The target is the flagellar protein FliT from Clostridium.

Target sequence: MIKEYLLKYKGLTEAIIVNIKNDLDAETLMQKRGEILVKLLEDTSFNKQEIKNTYIRLSLESLDKILKEEINNARERNKEAIKEMKLRKNANSAYVKNINSINIFNKKI

Starting binder: SMREQLEELYRSFAKVDKYLMEFMRQLGILRKVIGEDVEGVLREADAIRIDGDRILEEVKRMIEN

In silico complex, binder last:
Amino acid sequence: MIKEYLLKYKGLTEAIIVNIKNDLDAETLMQKRGEILVKLLEDTSFNKQEIKNTYIRLSLESLDKILKEEINNARERNKEAIKEMKLRKNANSAYVKNINSINIFNKKI
Amino acid sequence: SMREQLEELYRSFAKVDKYLMEFMRQLGILRKVIGEDVEGVLREADAIRIDGDRILEEVKRMIEN
């Protein structure tokens, strides 16, 4: 029972990592992952030491670190895109010759 | 358009921030289940979230300009 839940946790974590890498939705997978943890916490029939031992045996700490890094990688990709947009906006502001033409063009697009 | 690209980027950033917040919540549950100390990972994730909130405000201002 504990191993079956933690194998589902592992599979969900792997799927979340893949989806985040590919800019696919991971919200439902994250929710399902959280539900497993709540079940393991709330069911007092589960031996906590056995849960910990199985978590270690399946190397789930390493997998959770990979998930953290993949979330951060997605965030860093967004930060780089923000920096590029900021640079383009600043360059446009410095362009004096055709400000009106640029504004008309931007409104039409 | 630049505005449409900024709005899409804002939504992408907000989505990733949502994943980070849920991941942090789940690390809190994991700590309760197995007694493992995840405080270092939680502090790192919270620092990432705080920086992300600042950047979301910057993108919002860029959209409004």

All structures and binding outcomes here are computational predictions, and none has been measured.

Bearing p.Val33Ile, the binder is predicted to bind with about unchanged strength. On the binder's first helix, isoleucine meets the same hydrophobic target residues as valine: Leu40, Leu41 and Ile51. The extra carbon finds no new partner, and the starting design remains the baseline.

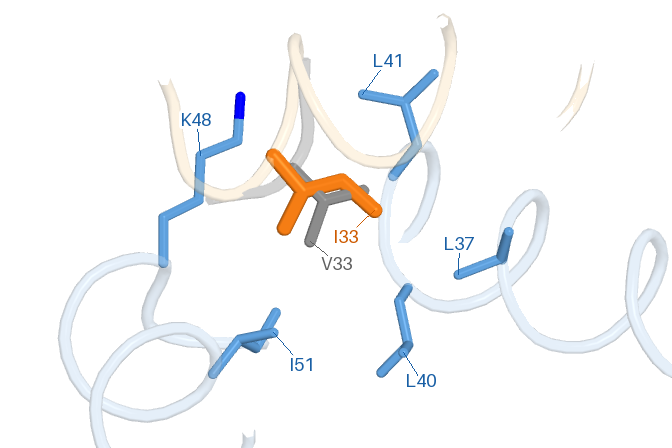
The p.Val33Ile site near target Leu40, Leu41 and Ile51, with the old side chain gray, the new one orange and target residues blue. Dashes in these pictures mark polar contacts in a single prediction; some don't hold up in repeat predictions, and the text doesn't count them.

As a result of p.Leu30Val with p.Val33Ile, predicted affinity holds. The shorter Val30 keeps leucine's contact with target Tyr55 and adds target Leu37, while Ile33 has the same partners as valine. Both replacements preserve the patch's hydrophobic character, and neither is kept.

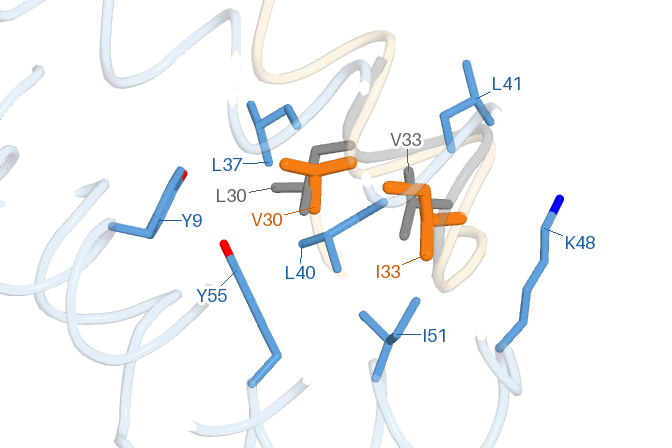
Replacements p.Leu30Val and p.Val33Ile near target Leu37, Leu41 and Tyr55.

In terms of predicted binding, p.Lys32Glu with p.Asp51Glu is an improvement over the baseline. Binder position 32 loses its contact with target Leu41. On the second helix, Glu51 retains aspartate's salt bridges to target Arg75 and Lys79, although it approaches the like-charged target Glu76. Its longer reach may suit those bridges, but the trial cannot separate the replacements. Both enter the baseline.

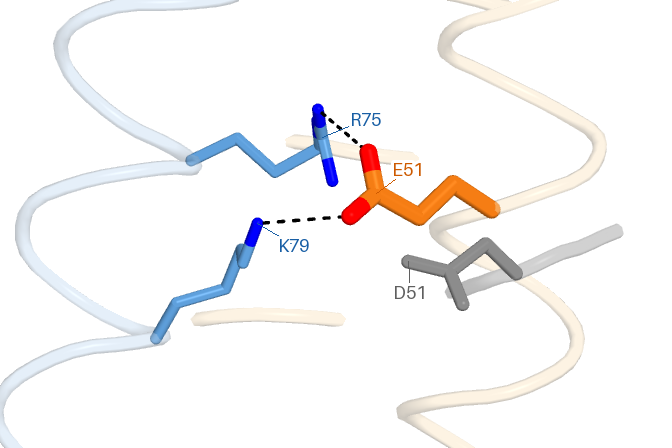
Replacement p.Asp51Glu beside target Arg75 and Lys79.

The p.Gln5Glu variant looks like neither a better nor a worse binder in the prediction. This first-helix position still rests against target Met85, and its hydrogen bond to target Arg88 becomes a salt bridge. The charge pair may gain little over the neutral bond it displaces, so Gln5 stays.

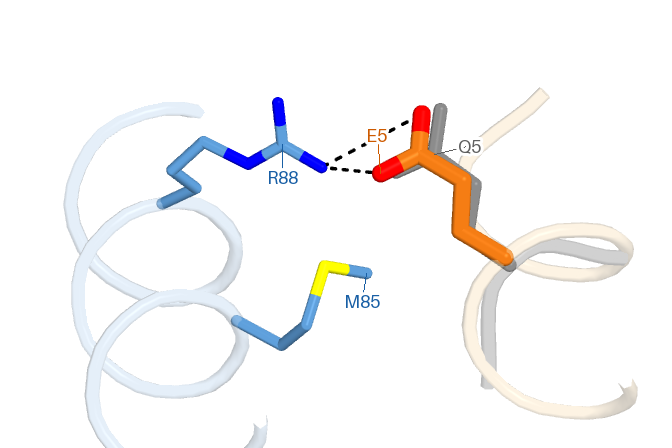
Replacement p.Gln5Glu beside target Met85 and Arg88.

After p.Leu42Glu, the predicted affinity is higher. Neither side chain at this second-helix position makes a lasting target contact. Elsewhere, binder Lys15 pairs with target Asp23, Phe13 reaches target Lys79 and Tyr19 reaches target Ile71, while some contacts with target Lys48 and Tyr55 disappear. The effect seems indirect, with no clear cause. Glu42 joins the baseline.

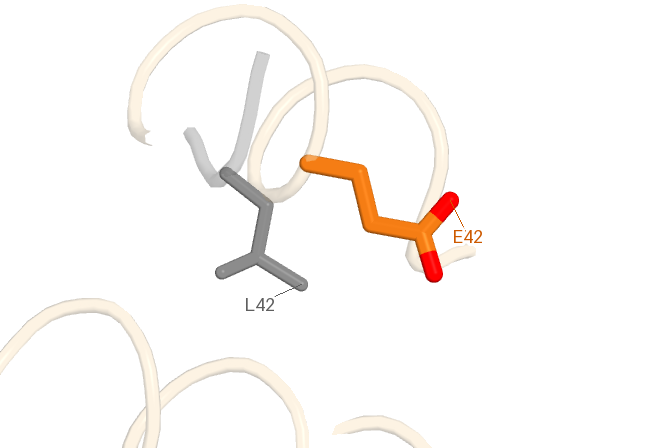
The p.Leu42Glu site, with the old binder laid onto the new pose and no target residue close enough to draw.

The sequence containing p.Arg31His and p.Val33Ile is predicted to bind more tightly. Binder position 31 has no stable target partner before or after. Ile33 now adds target Leu37 to its hydrophobic neighbors, and binder Ile34 trades target Ile51 for Tyr55. A fuller fit may help, but p.Val33Ile alone was neutral earlier, so it cannot simply take the credit. Both replacements are carried forward.

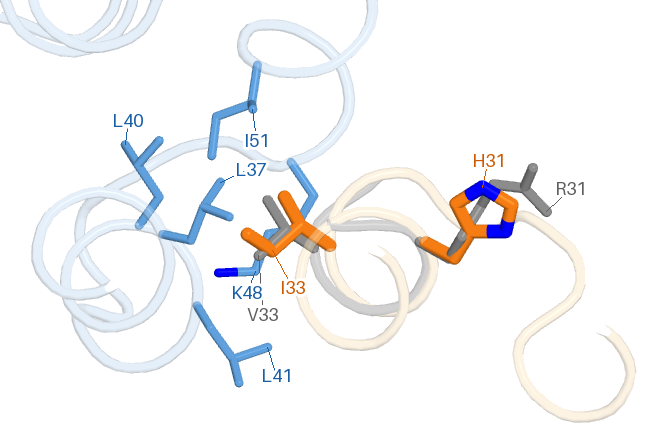
Replacements p.Arg31His and p.Val33Ile, with target Leu37, Leu40, Leu41 and Ile51.

Bearing p.Leu9Met and p.Glu22Asp, the binder is expected to bind about as strongly as the baseline. Met9 covers target Ala81, Ile82 and Met85 as leucine does, consistent with their similar size and hydrophobicity. The shorter Asp22 only grazes target Met30, which glutamate lies against. Neither is kept.

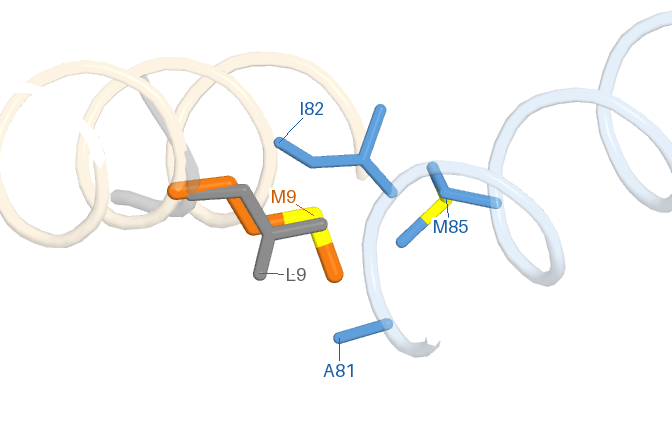
Replacement p.Leu9Met against target Ala81, Ile82 and Met85.

As a result of p.Leu9Tyr, computed affinity stays level. The aromatic ring meets the same target residues, Ala81, Ile82 and Met85. This surface appears to accept several large side chains without rewarding extra bulk, and Leu9 remains.

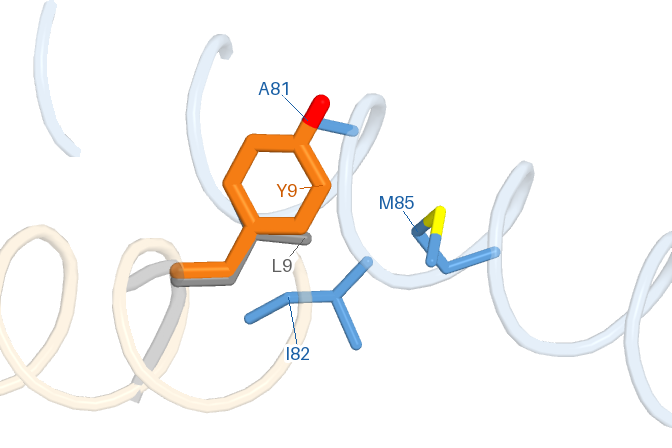
Replacement p.Leu9Tyr against target Ala81, Ile82 and Met85.

For predicted binding, p.Gln5Glu with p.Ser12Ile is neither a gain nor a loss. Glu5 again pairs with target Arg88. Ile12 cannot make serine's hydrogen bond to target Asn78 and leans against that residue instead, while binder Lys15 loses its bridge to target Asp23. These changes may balance or may each matter little. The baseline stands.

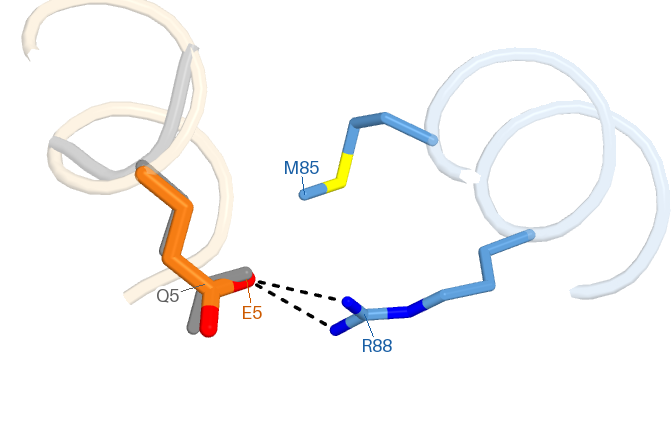
Replacement p.Gln5Glu with target Met85 and Arg88.

The variant with p.Gln5Glu and p.Glu32Lys is modelled as roughly equal to the baseline. Glu5 forms its salt bridge to target Arg88. Lys32 merely brushes target Leu41, which Glu32 contacts in the current baseline. The charge at binder position 32 seems unimportant here, and neither replacement is adopted.

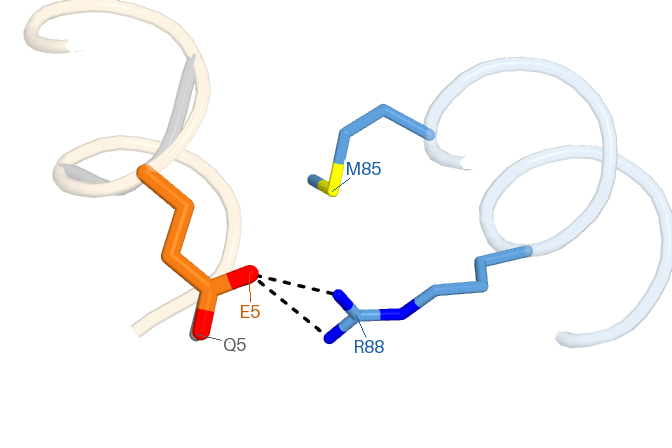
Target Met85 and Arg88 around p.Gln5Glu.

After p.Gln5Met and p.Glu58Asp, the predicted affinity is about the same. Met5 keeps the contact with target Met85 but gives up the hydrogen bond to target Arg88. On the second helix, the shorter Asp58 loses the salt bridge to target Lys86. Both polar links appear dispensable, and the baseline is unchanged.

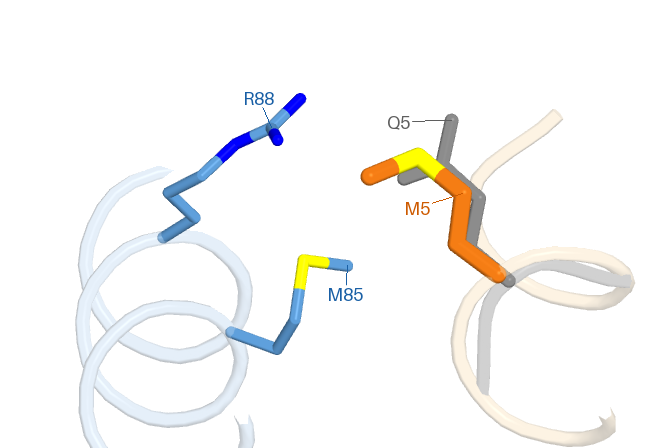
Replacement p.Gln5Met beside target Met85 and Arg88.

The sequence containing p.Glu32Phe and p.Asn65Tyr is predicted to bind with similar tightness. Phe32 takes over glutamate's contact with target Leu41, while binder Ile33 loses target Leu37. At the binder's C-terminus, tyrosine only skims target Lys89, as asparagine does. Neither ring finds a new partner, and neither is kept.

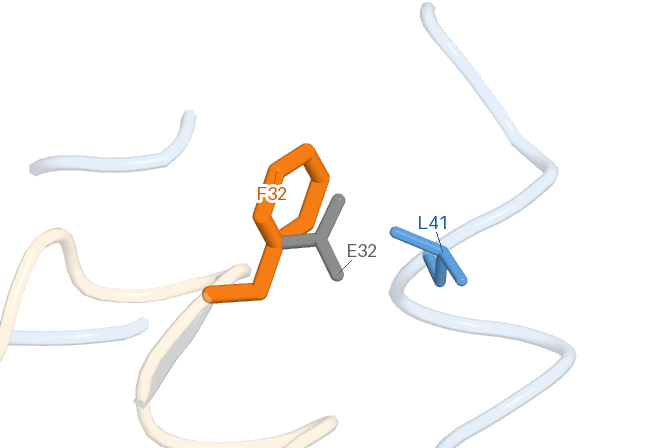
Replacement p.Glu32Phe beside target Leu41.

Bearing p.Phe13Arg and p.Glu22Met, the binder is predicted to bind far less strongly. On the first helix, Phe13 lies against target Arg75, Asn78, Lys79 and Ile82. Arginine keeps only Asn78 and brings a positive charge close to Arg75, and binder Ser12 loses its hydrogen bond to Asn78. Met22 retains target Met30 and adds Gln31. Lost ring packing and charge repulsion are the likeliest causes, though p.Phe13Arg is not tested alone. Both replacements are discarded.

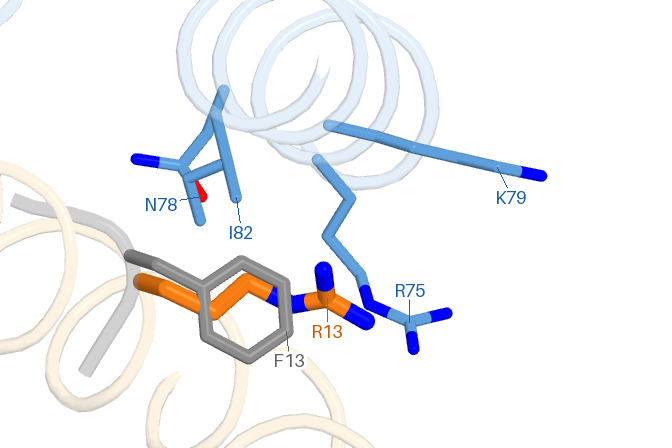
Replacement p.Phe13Arg among target Arg75, Asn78, Lys79 and Ile82.

As a result of p.Ile33Val and p.Ile48Arg, predicted affinity hardly moves. Val33 gives up target Leu37. On the second helix, Arg48 keeps the backbone hydrogen bond with target Arg75 and gains a bond to target Asn72, perhaps offsetting its like charge near Arg75. The baseline keeps both isoleucines.

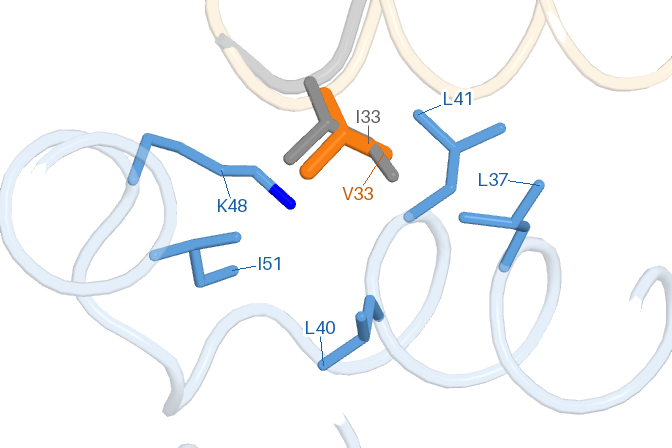
Replacement p.Ile33Val near target Leu37, Leu40, Leu41 and Ile51.

In terms of modelled binding, p.Phe23Asn with p.Glu58Leu is level with the baseline. Asn23 loses the ring's contacts with target Asp64, Leu67 and Lys68, but keeps Ile71, reaches Met30 and hydrogen-bonds to Arg33. Leu58 trades the salt bridge to target Lys86 for nonpolar contact. Binder Met24 and Leu27 pick up target Lys68 and Asp64, respectively, which may compensate. Neither replacement is retained.

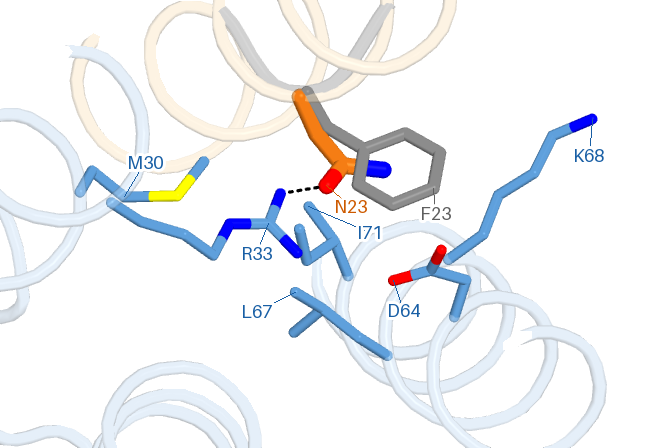
Replacement p.Phe23Asn among target Met30, Arg33, Leu67 and Ile71.

The variant with p.Val16Trp and p.Met24Asp looks like a worse binder than the baseline in the prediction. Trp16 adds target Ile20 and Ile71 to valine's partners, Ala74 and Arg75, but binder Tyr19 loses Ile20 and Phe23 loses Ile71. Asp24 lacks methionine's faint contact with target Lys68. Crowding by tryptophan or the new charge could be responsible, and both replacements are dropped.

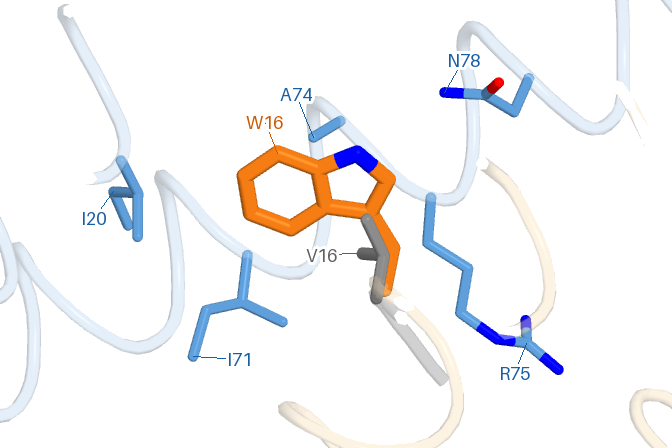
Replacement p.Val16Trp among target Ile20, Ile71, Ala74 and Arg75.

After p.Val16Trp and p.Ile29Leu, the expected affinity is essentially the same. Trp16 again takes target Ile20 and Ile71 from its binder neighbors, and Leu29 keeps target Leu37 but loses Leu41. Tryptophan is tolerated here, which points toward Asp24 in the previous trial, unless Leu29 compensates. The baseline stays.

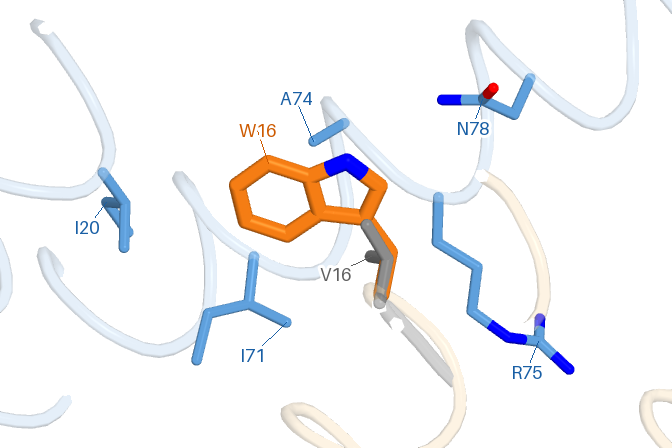
Target Ile20, Ile71, Ala74 and Arg75 around p.Val16Trp.

The sequence containing p.Phe23Tyr and p.Glu51Arg is predicted to bind about as tightly as the baseline. Tyr23 keeps most of phenylalanine's partners, losing target Arg33 but hydrogen-bonding to the backbone of target Asp64. Arg51 gives up the salt bridges to target Arg75 and Lys79. Either the new bond makes up for them or they contribute little. Neither replacement is kept.

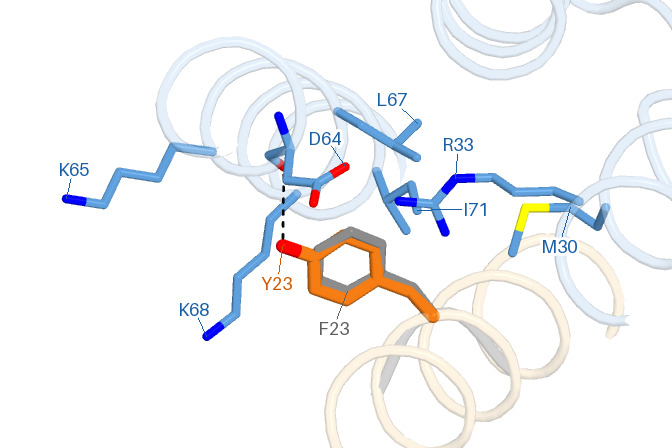
Replacement p.Phe23Tyr near target Asp64, Leu67, Lys68 and Ile71.

The best design carries p.Arg31His, p.Lys32Glu, p.Val33Ile, p.Leu42Glu and p.Asp51Glu. It is predicted to bind far better than the starting design, with a confidently modelled interface.

Final binder: SMREQLEELYRSFAKVDKYLMEFMRQLGILHEIIGEDVEGVEREADAIRIEGDRILEEVKRMIEN

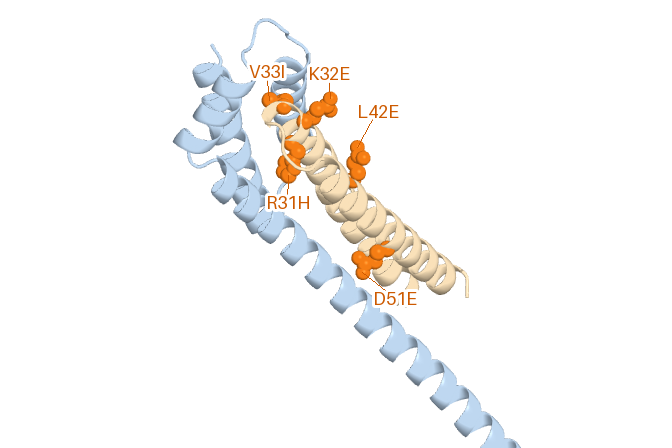
The final complex, with the target pale blue, the binder pale orange and side chains that differ from the start as orange spheres.

Against FliT, the predictions favor a long, largely hydrophobic face on the binder's first helix. Position 9 suits leucine, methionine or tyrosine against target Ala81, Ile82 and Met85. Phe13, near target Arg75 and Ile82, appears most worth preserving. Val16, Tyr19, Leu20 and Phe23 cover the region around target Ile71, although position 23 also accepts tyrosine or asparagine in the pairs tried. Aliphatic residues at 29, 30, 33 and 34 suit the patch around target Leu37, Leu41 and Tyr55.

On the second helix, the favored design sets Glu44, Glu51 and Glu58 opposite target Lys68, Arg75, Lys79 and Lys86, though the bridges from 51 and 58 appear replaceable. Glutamate is also favored over leucine at binder position 42, away from the target. Extra bulk at binder positions 9, 16 and 32 brings no predicted gain. The clearest things to avoid are a positive charge in place of Phe13 and, less certainly, aspartate at 24, each inferred from a paired replacement.